User: The target is a thioredoxin family protein.

Target sequence: MTTLKAHYDNGLTLEQYLDHMKVNKDEMLAIYNAFQVPDDARLQEIKDKNLKAIVITEDWCGDAMVNIPVLMHIAEAARIDLRFSLRDDNLELMDQYLTNGTARSIPIFVFLDDTDHQYAVWGPRAQVVQDYVTEVRQGLPSKDAPDFEEKQKEVHHTIHEKYKNTPEFWDEIYNSIVERLIHL

Starting minibinder: MARRRFSSDFLERFLRALRGGPDDFRDFVREFARENRDGLSPEERAFYYQFFEDMFEDYEEEHGRRRRHHHQ

Here is the predicted structure of the unmutated complex.
């Protein structure tokens, strides 16, 4: 059984992940460049925990596009070293973090303490973002409808644009991650 | 952009993979990627991969597995 330390050590660096990306890269970096980290005393508390993190991700994922740039800011401020594991290349790791016991949902952030044991897990969405996605998806027709694929494309585009253009979501993601790291 | 509709054969394969669980669904997605390597832009591939993941999550919620899961 591969340890979390081994999964971390085998992960891509941020530069390697950015070089790997074929979609959503410019959008992710635009969010990163636009997000302003608040002056937040909780970041020093997190820094004192000496954390590192495995990011389970794929570039096509819209949630990864919006969540990772916020995590990057937290990691810079709190000195959290990040490594990136591509979900489809790392199923042994992914299957330890299934959503609802079955779904391989991403991104998942697995934080490790200085003894390389799991400290916290975050993902795939902050609750405010999940509520938005649930609300928008309520308007989709049944899977049997002839326009189901077209409506999925419309909803996908709507959510993707919302993620790119809604700094309030970025603030909620920031608070969600920081709260998870503090309240353990 | 022209509307893309799944053939009935494709849709049957998709629904079978969806019911088969995470490993069967991953295999379906991998076959889709292989079969469509030259026919889809990176952005189209991103849409279809996200679409497949959304459908899998919706299926799992319909079948009640959500109650066994904790996000924390």

All structures and outcomes here come from computation, not from laboratory measurement.

What happens with the binder substitutions F6L, E57P and E60Y?

Expert: F6, in a loop, rests on target E149, while E57 and E60 in helix 3 hydrogen-bond to target S105 and T102, respectively. The variant scores below the starting design, which remains the baseline, and has no reliable predicted placement. Proline may disrupt the helix, though its effect cannot be separated from the others.

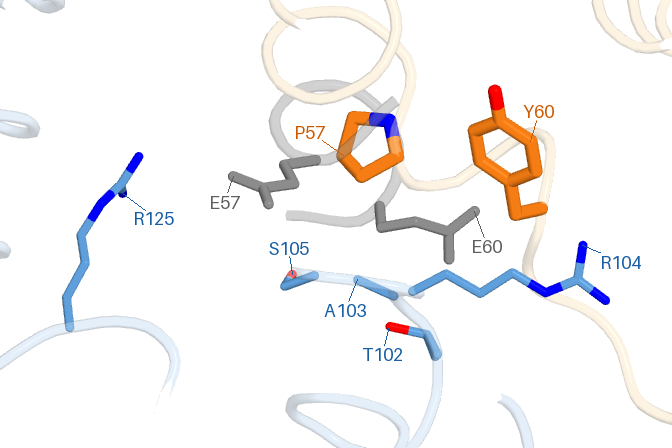
E57P and E60Y near target T102, S105 and R125, with old side chains gray, new ones orange and target residues blue. The close-ups each come from a single predicted structure, whose polar contacts are dashed; the discussion ignores those that don't recur across predictions.

User: What about A46F, F56D and H69N?

Expert: In helix 3, A46 sits against target V23 and W60, and F56 against target A103. Loop residue H69 has no lasting contact. This round scores far below the baseline, leaving the binder's position uncertain. Phenylalanine may crowd the alanine's space, and aspartate puts a charge where a nonpolar contact was.

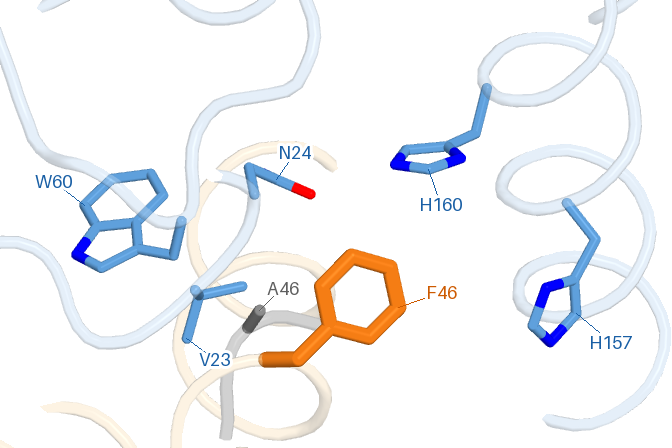
A46F beside target V23, N24 and W60.

User: How do R3M, Y48F and E60D fare?

Expert: Loop residue R3 forms a salt bridge with target E150. From helix 3, Y48 hydrogen-bonds to target E149 and E60 to target T102. The result scores below the baseline. The binder shifts, M3 only grazes target K153, and F48 loses steady contact, although D60 keeps its hydrogen bond. Losing the salt bridge and tyrosine's hydroxyl plausibly loosens the hold on these two target glutamates.

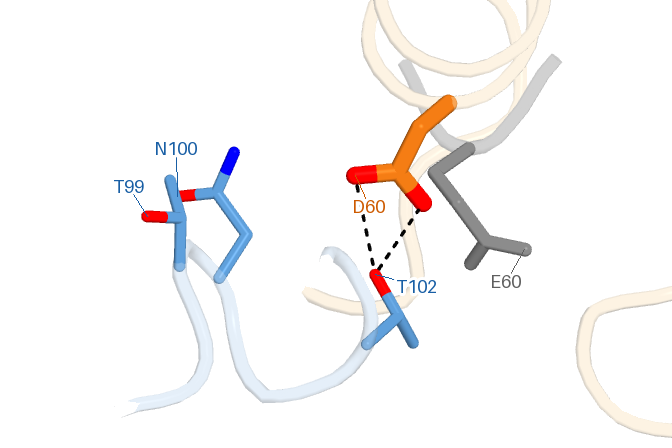
E60D with target T99, N100 and T102.

User: And L15E, R16E and P42D?

Expert: L15 and R16 in helix 1 have no stable partners on the target, and P42 in helix 3 just brushes target K22 and V23. This design scores above the baseline and replaces it. E15 forms a salt bridge with target K143, D42 settles against target K22 and V23, and E16 stays uninvolved. Placing acids beside target lysines probably helps.

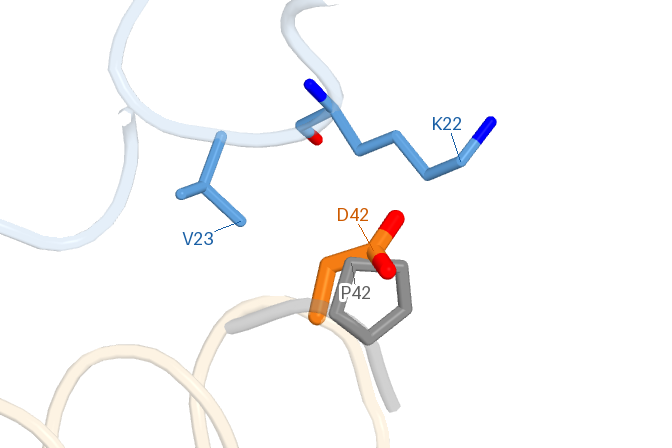
P42D next to target K22 and V23.

User: What do P22M, Q50E and M55N do?

Expert: The backbone of P22, in helix 2, hydrogen-bonds to target R104. In helix 3, Q50 lies against target W60 and H156 and bonds to the target's G62 backbone, while M55 touches target F148. The combination scores far below the baseline. No dependable complex is predicted, so contacts cannot explain the drop.

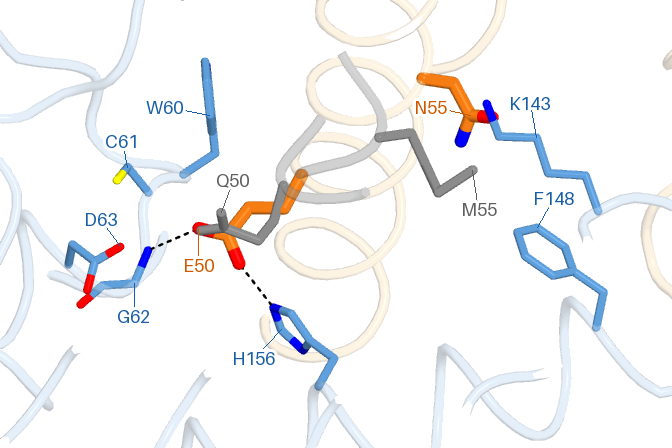
Q50E and M55N among target W60, G62, F148 and H156.

User: Suppose P22M comes with R26H and Y49R.

Expert: P22 has its backbone bond to target R104. R26, also in helix 2, bonds to the target's D88 backbone and touches its L91, while Y49 in helix 3 leans on target W60. Scoring above the baseline, this design becomes the new one. M22 keeps the backbone bond and adds packing against target L98 and R104, and H26 rests on target D88 and L91. R49 retains target W60 and forms a salt bridge with target D88. The added packing and charge pairing may outweigh R49's closeness to the positive target R87.

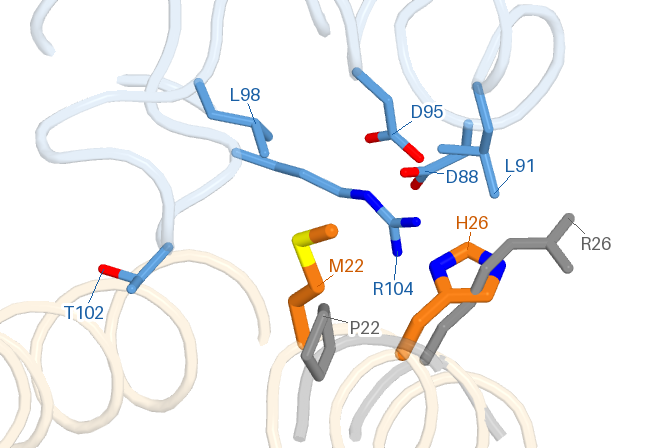
R26H and P22M with target D88, L91, L98 and R104.

User: What comes of M22D, Q50E and F51Y?

Expert: M22 contacts target L98 and R104, Q50 contacts target W60, G62 and H156, and F51 in helix 3 presses on target F148 and Q152. This round scores far below the baseline. D22 pairs with target R104 but gives up the packing, E50 hydrogen-bonds to target H156, and Y51 also reaches target E149. The binder moves, and its D23 loses a salt bridge to target R104, so the new bonds seem to come at the expense of existing contacts.

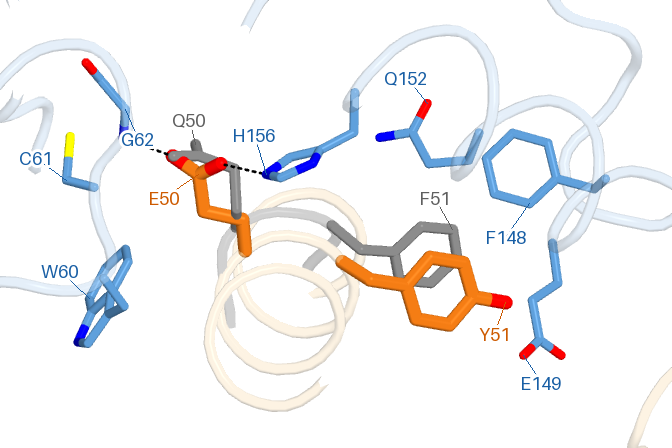
Q50E and F51Y near target W60, F148, Q152 and H156.

User: How about R30Q, Q50E and M55N?

Expert: R30 in helix 2 has no regular contact, Q50 sits by target W60, G62 and H156, and M55 touches target F148. The variant scores about level with the baseline, which stays. Q30 skims target D88, and N55 hydrogen-bonds to target Q152. E50 bonds to target H156 and H160 but approaches the negative target D63, so gains and costs may cancel. Evidently Q50E and M55N can be tolerated, despite their earlier result alongside P22M.

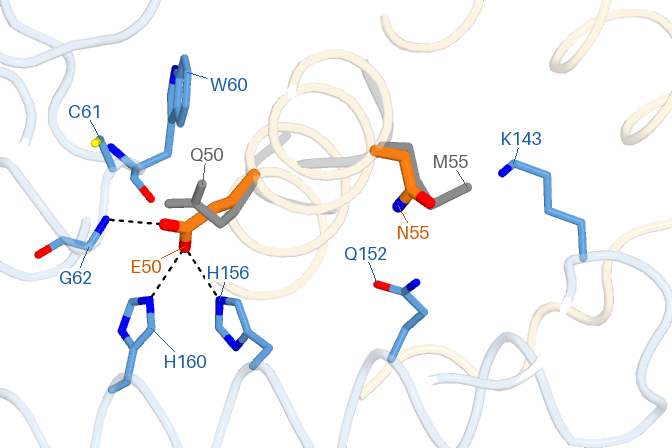
Q50E and M55N with target C61, Q152, H156 and H160.

User: And if R30Q and Q50E come with E53Y?

Expert: R30 and Q50 start as before, and E53 in helix 3 rests on target W60 and forms a salt bridge with target R87. This version scores below the baseline. Y53 touches both partners, but a hydrogen bond replaces the salt bridge, and binder F56 loses its packing on target A103. Comparison with the previous round suggests that the charge at 53 matters, although M55N is also absent.

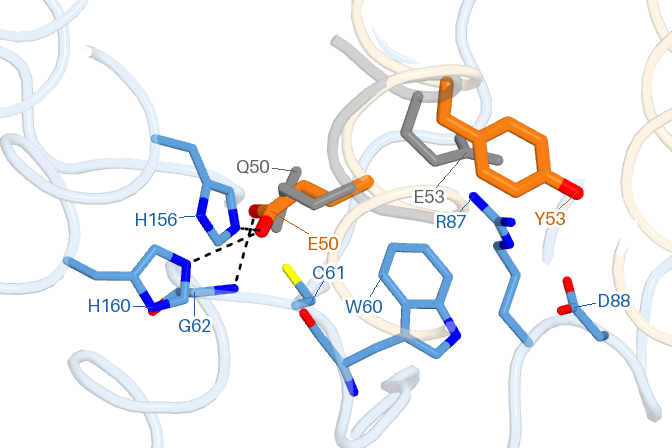
Q50E and E53Y around target W60, R87 and H156.

User: What is predicted for F51M, M55E and R65P?

Expert: F51 lies against target F148 and Q152, M55 against the same F148, and loop residue R65 has no steady partner. The design scores above the baseline, and all three substitutions carry forward. M51 preserves the packing, and P65 only brushes target T102. E55 keeps target F148 while adding salt bridges to target R137 and K143 and a hydrogen bond to target Q152. Matching that basic patch is the likeliest benefit, though E55 is not tested alone.

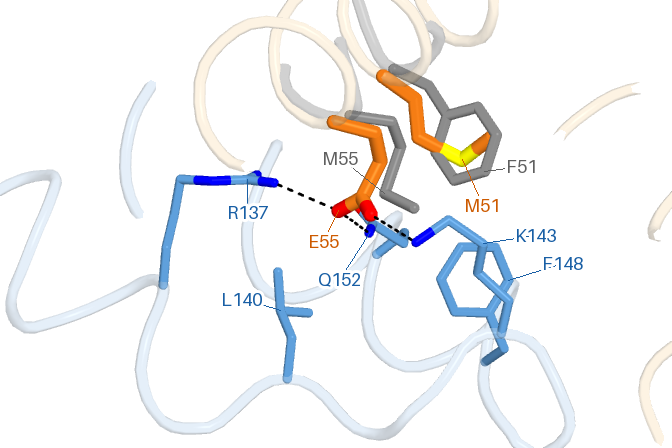
M55E and F51M beside target R137, K143, F148 and Q152.

User: What about F47Y, Y48I and E53L?

Expert: In helix 3, F47 nestles against target Q152, K153 and H156, Y48 bonds to target E149, and E53 pairs with target R87. Together they score far below the baseline. Y47 loses target Q152, I48 has no persistent contact, and L53 keeps only its packing on target W60. Aliphatic side chains cannot supply the lost polar bonds, which probably contributes.

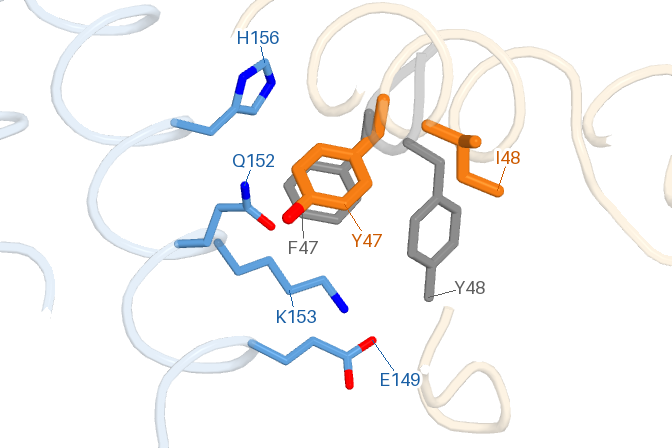
F47Y and Y48I with target E149, Q152, K153 and H156.

User: How do R5N, M51I and E55R compare?

Expert: Loop residue R5 touches target P146, M51 meets target F148 and Q152, and E55 bridges target R137 and K143. The variant scores below the baseline. N5 loses contact, I51 trades target F148 for H156, and R55 makes only glancing contacts. Reversing the charge beside two basic target residues is a likely cause.

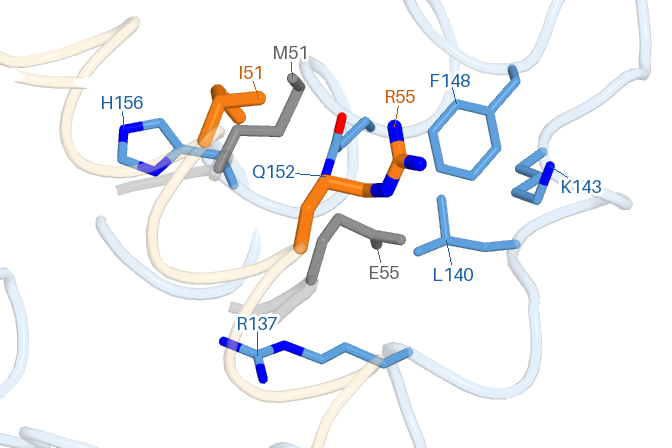
E55R and M51I near target R137, K143, F148 and H156.

User: What follows from R5N, F56N and R66D?

Expert: R5 rests on target P146 and F56 on target A103, while loop residue R66 grazes target N100. This round scores far below the baseline, with no trustworthy placement. As with F56D, a polar replacement may remove useful hydrophobic packing.

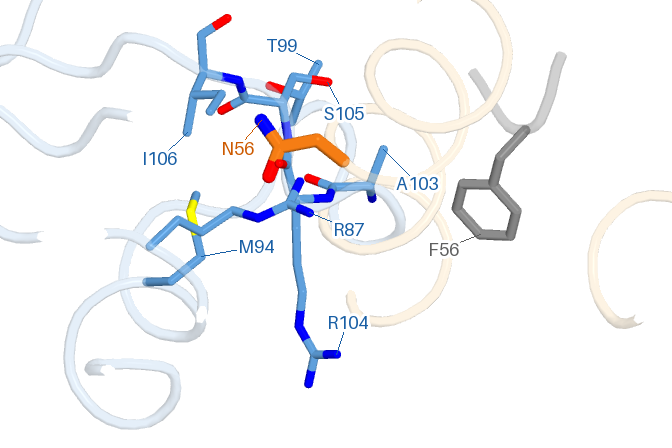
F56N, overlaid on the earlier design's pose, near target A103, R104 and I106.

User: And M22W, E53R and E60D?

Expert: M22 lies on target L98 and R104, E53 engages target W60 and R87, and E60 touches target T102. The result scores far below the baseline, and the arrangement of the complex is uncertain. R53 could repel target R87, and tryptophan may be too bulky at 22.

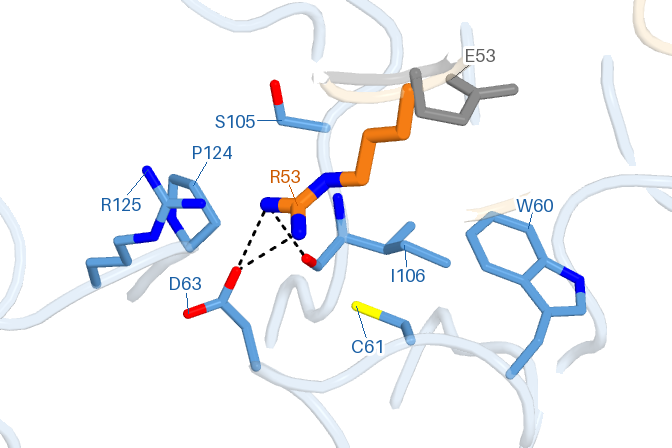
E53R with target W60, D63 and R125.

User: What happens with R5F, Y48R and D58Y?

Expert: R5 touches target P146, Y48 bonds to target E149, and D58 in helix 3 forms a salt bridge with target R137. This design scores far below the baseline. Its contacts cannot be read reliably, but tyrosine cannot reproduce D58's charge pairing, and arginine may not replace the packing of Y48's ring.

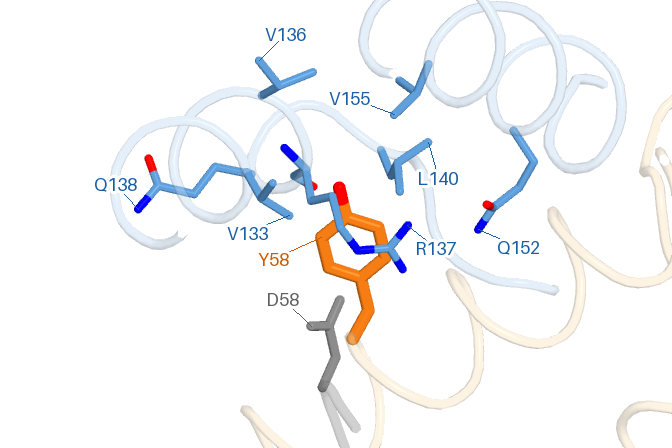
D58Y, superimposed on the earlier design's pose, near target V133, R137 and L140.

User: How about R4Q, F56S and D58E?

Expert: Loop residue R4 lightly contacts target E149, F56 covers target A103, and D58 pairs with target R137. The combination scores far below the baseline and yields no convincing placement. Since D58E preserves the charge, losing the F56 ring is the stronger suspect, although the longer acid could also fit poorly.

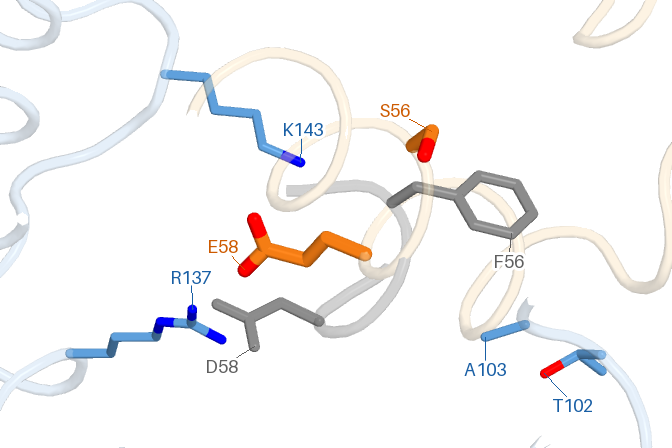
D58E and F56S with target T102, A103, R137 and K143.

User: What do L11D, A46L and Q50M give?

Expert: L11 in helix 1 leans on target K143, A46 on target V23 and W60, and Q50 bonds to the target's G62 backbone. The variant scores far below the baseline, with its geometry unresolved. Leucine may crowd position 46, as suspected for phenylalanine, and methionine lacks glutamine's hydrogen-bonding amide.

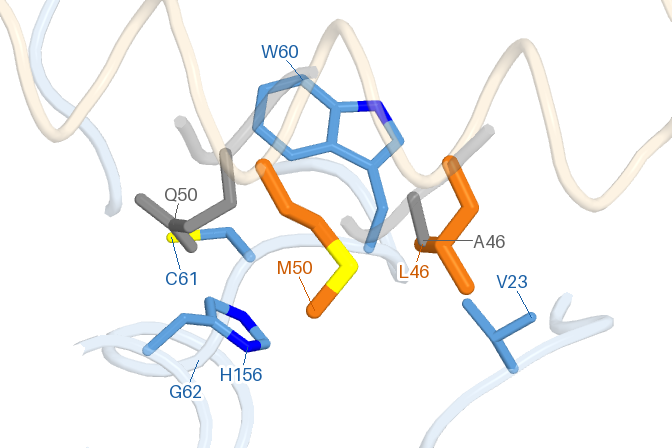
Q50M and A46L beside target V23, W60, G62 and H156.

User: Which design is best overall, and what does this target want from a binder?

Expert: The best carries L15E, R16E, P22M, R26H, P42D, Y49R, F51M, M55E and R65P. It scores far above the start, and its interface is predicted with confidence.

Final sequence: MARRRFSSDFLERFEEALRGGMDDFHDFVREFARENRDGLSDEERAFYRQMFEDEFEDYEEEHGPRRRHHHQ

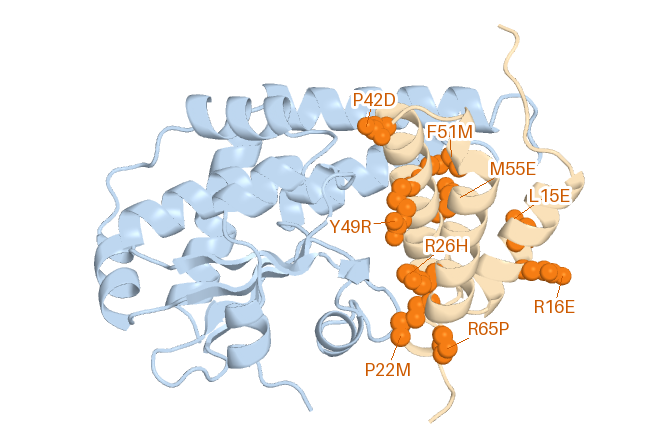
The whole final complex, with the target pale blue, the binder pale orange and side chains that differ from the start as orange spheres.

Because substitutions come in groups, preferences at single positions are inferences. The predictions favor an interface carried by binder helix 3, with acids facing the target's basic residues: E53 at target R87, D54, E55 and D58 at target R137, and E55 and helix 1's E15 at target K143.

They also favor a small side chain at binder position 46, aromatic rings at 47 and 56, tyrosine at 48 for target E149, and methionine packing at 22 and 51. Arginine at 49 suits target W60 and D88. Position 50 appears to need a polar group for the target's G62 backbone, with glutamine a safer choice than glutamate.

The predictions disfavor designs that add bulk at binder position 46, make 56 polar, replace the tyrosine at 48, remove the acid at 53 or 58, make 55 positive, or put proline at 57.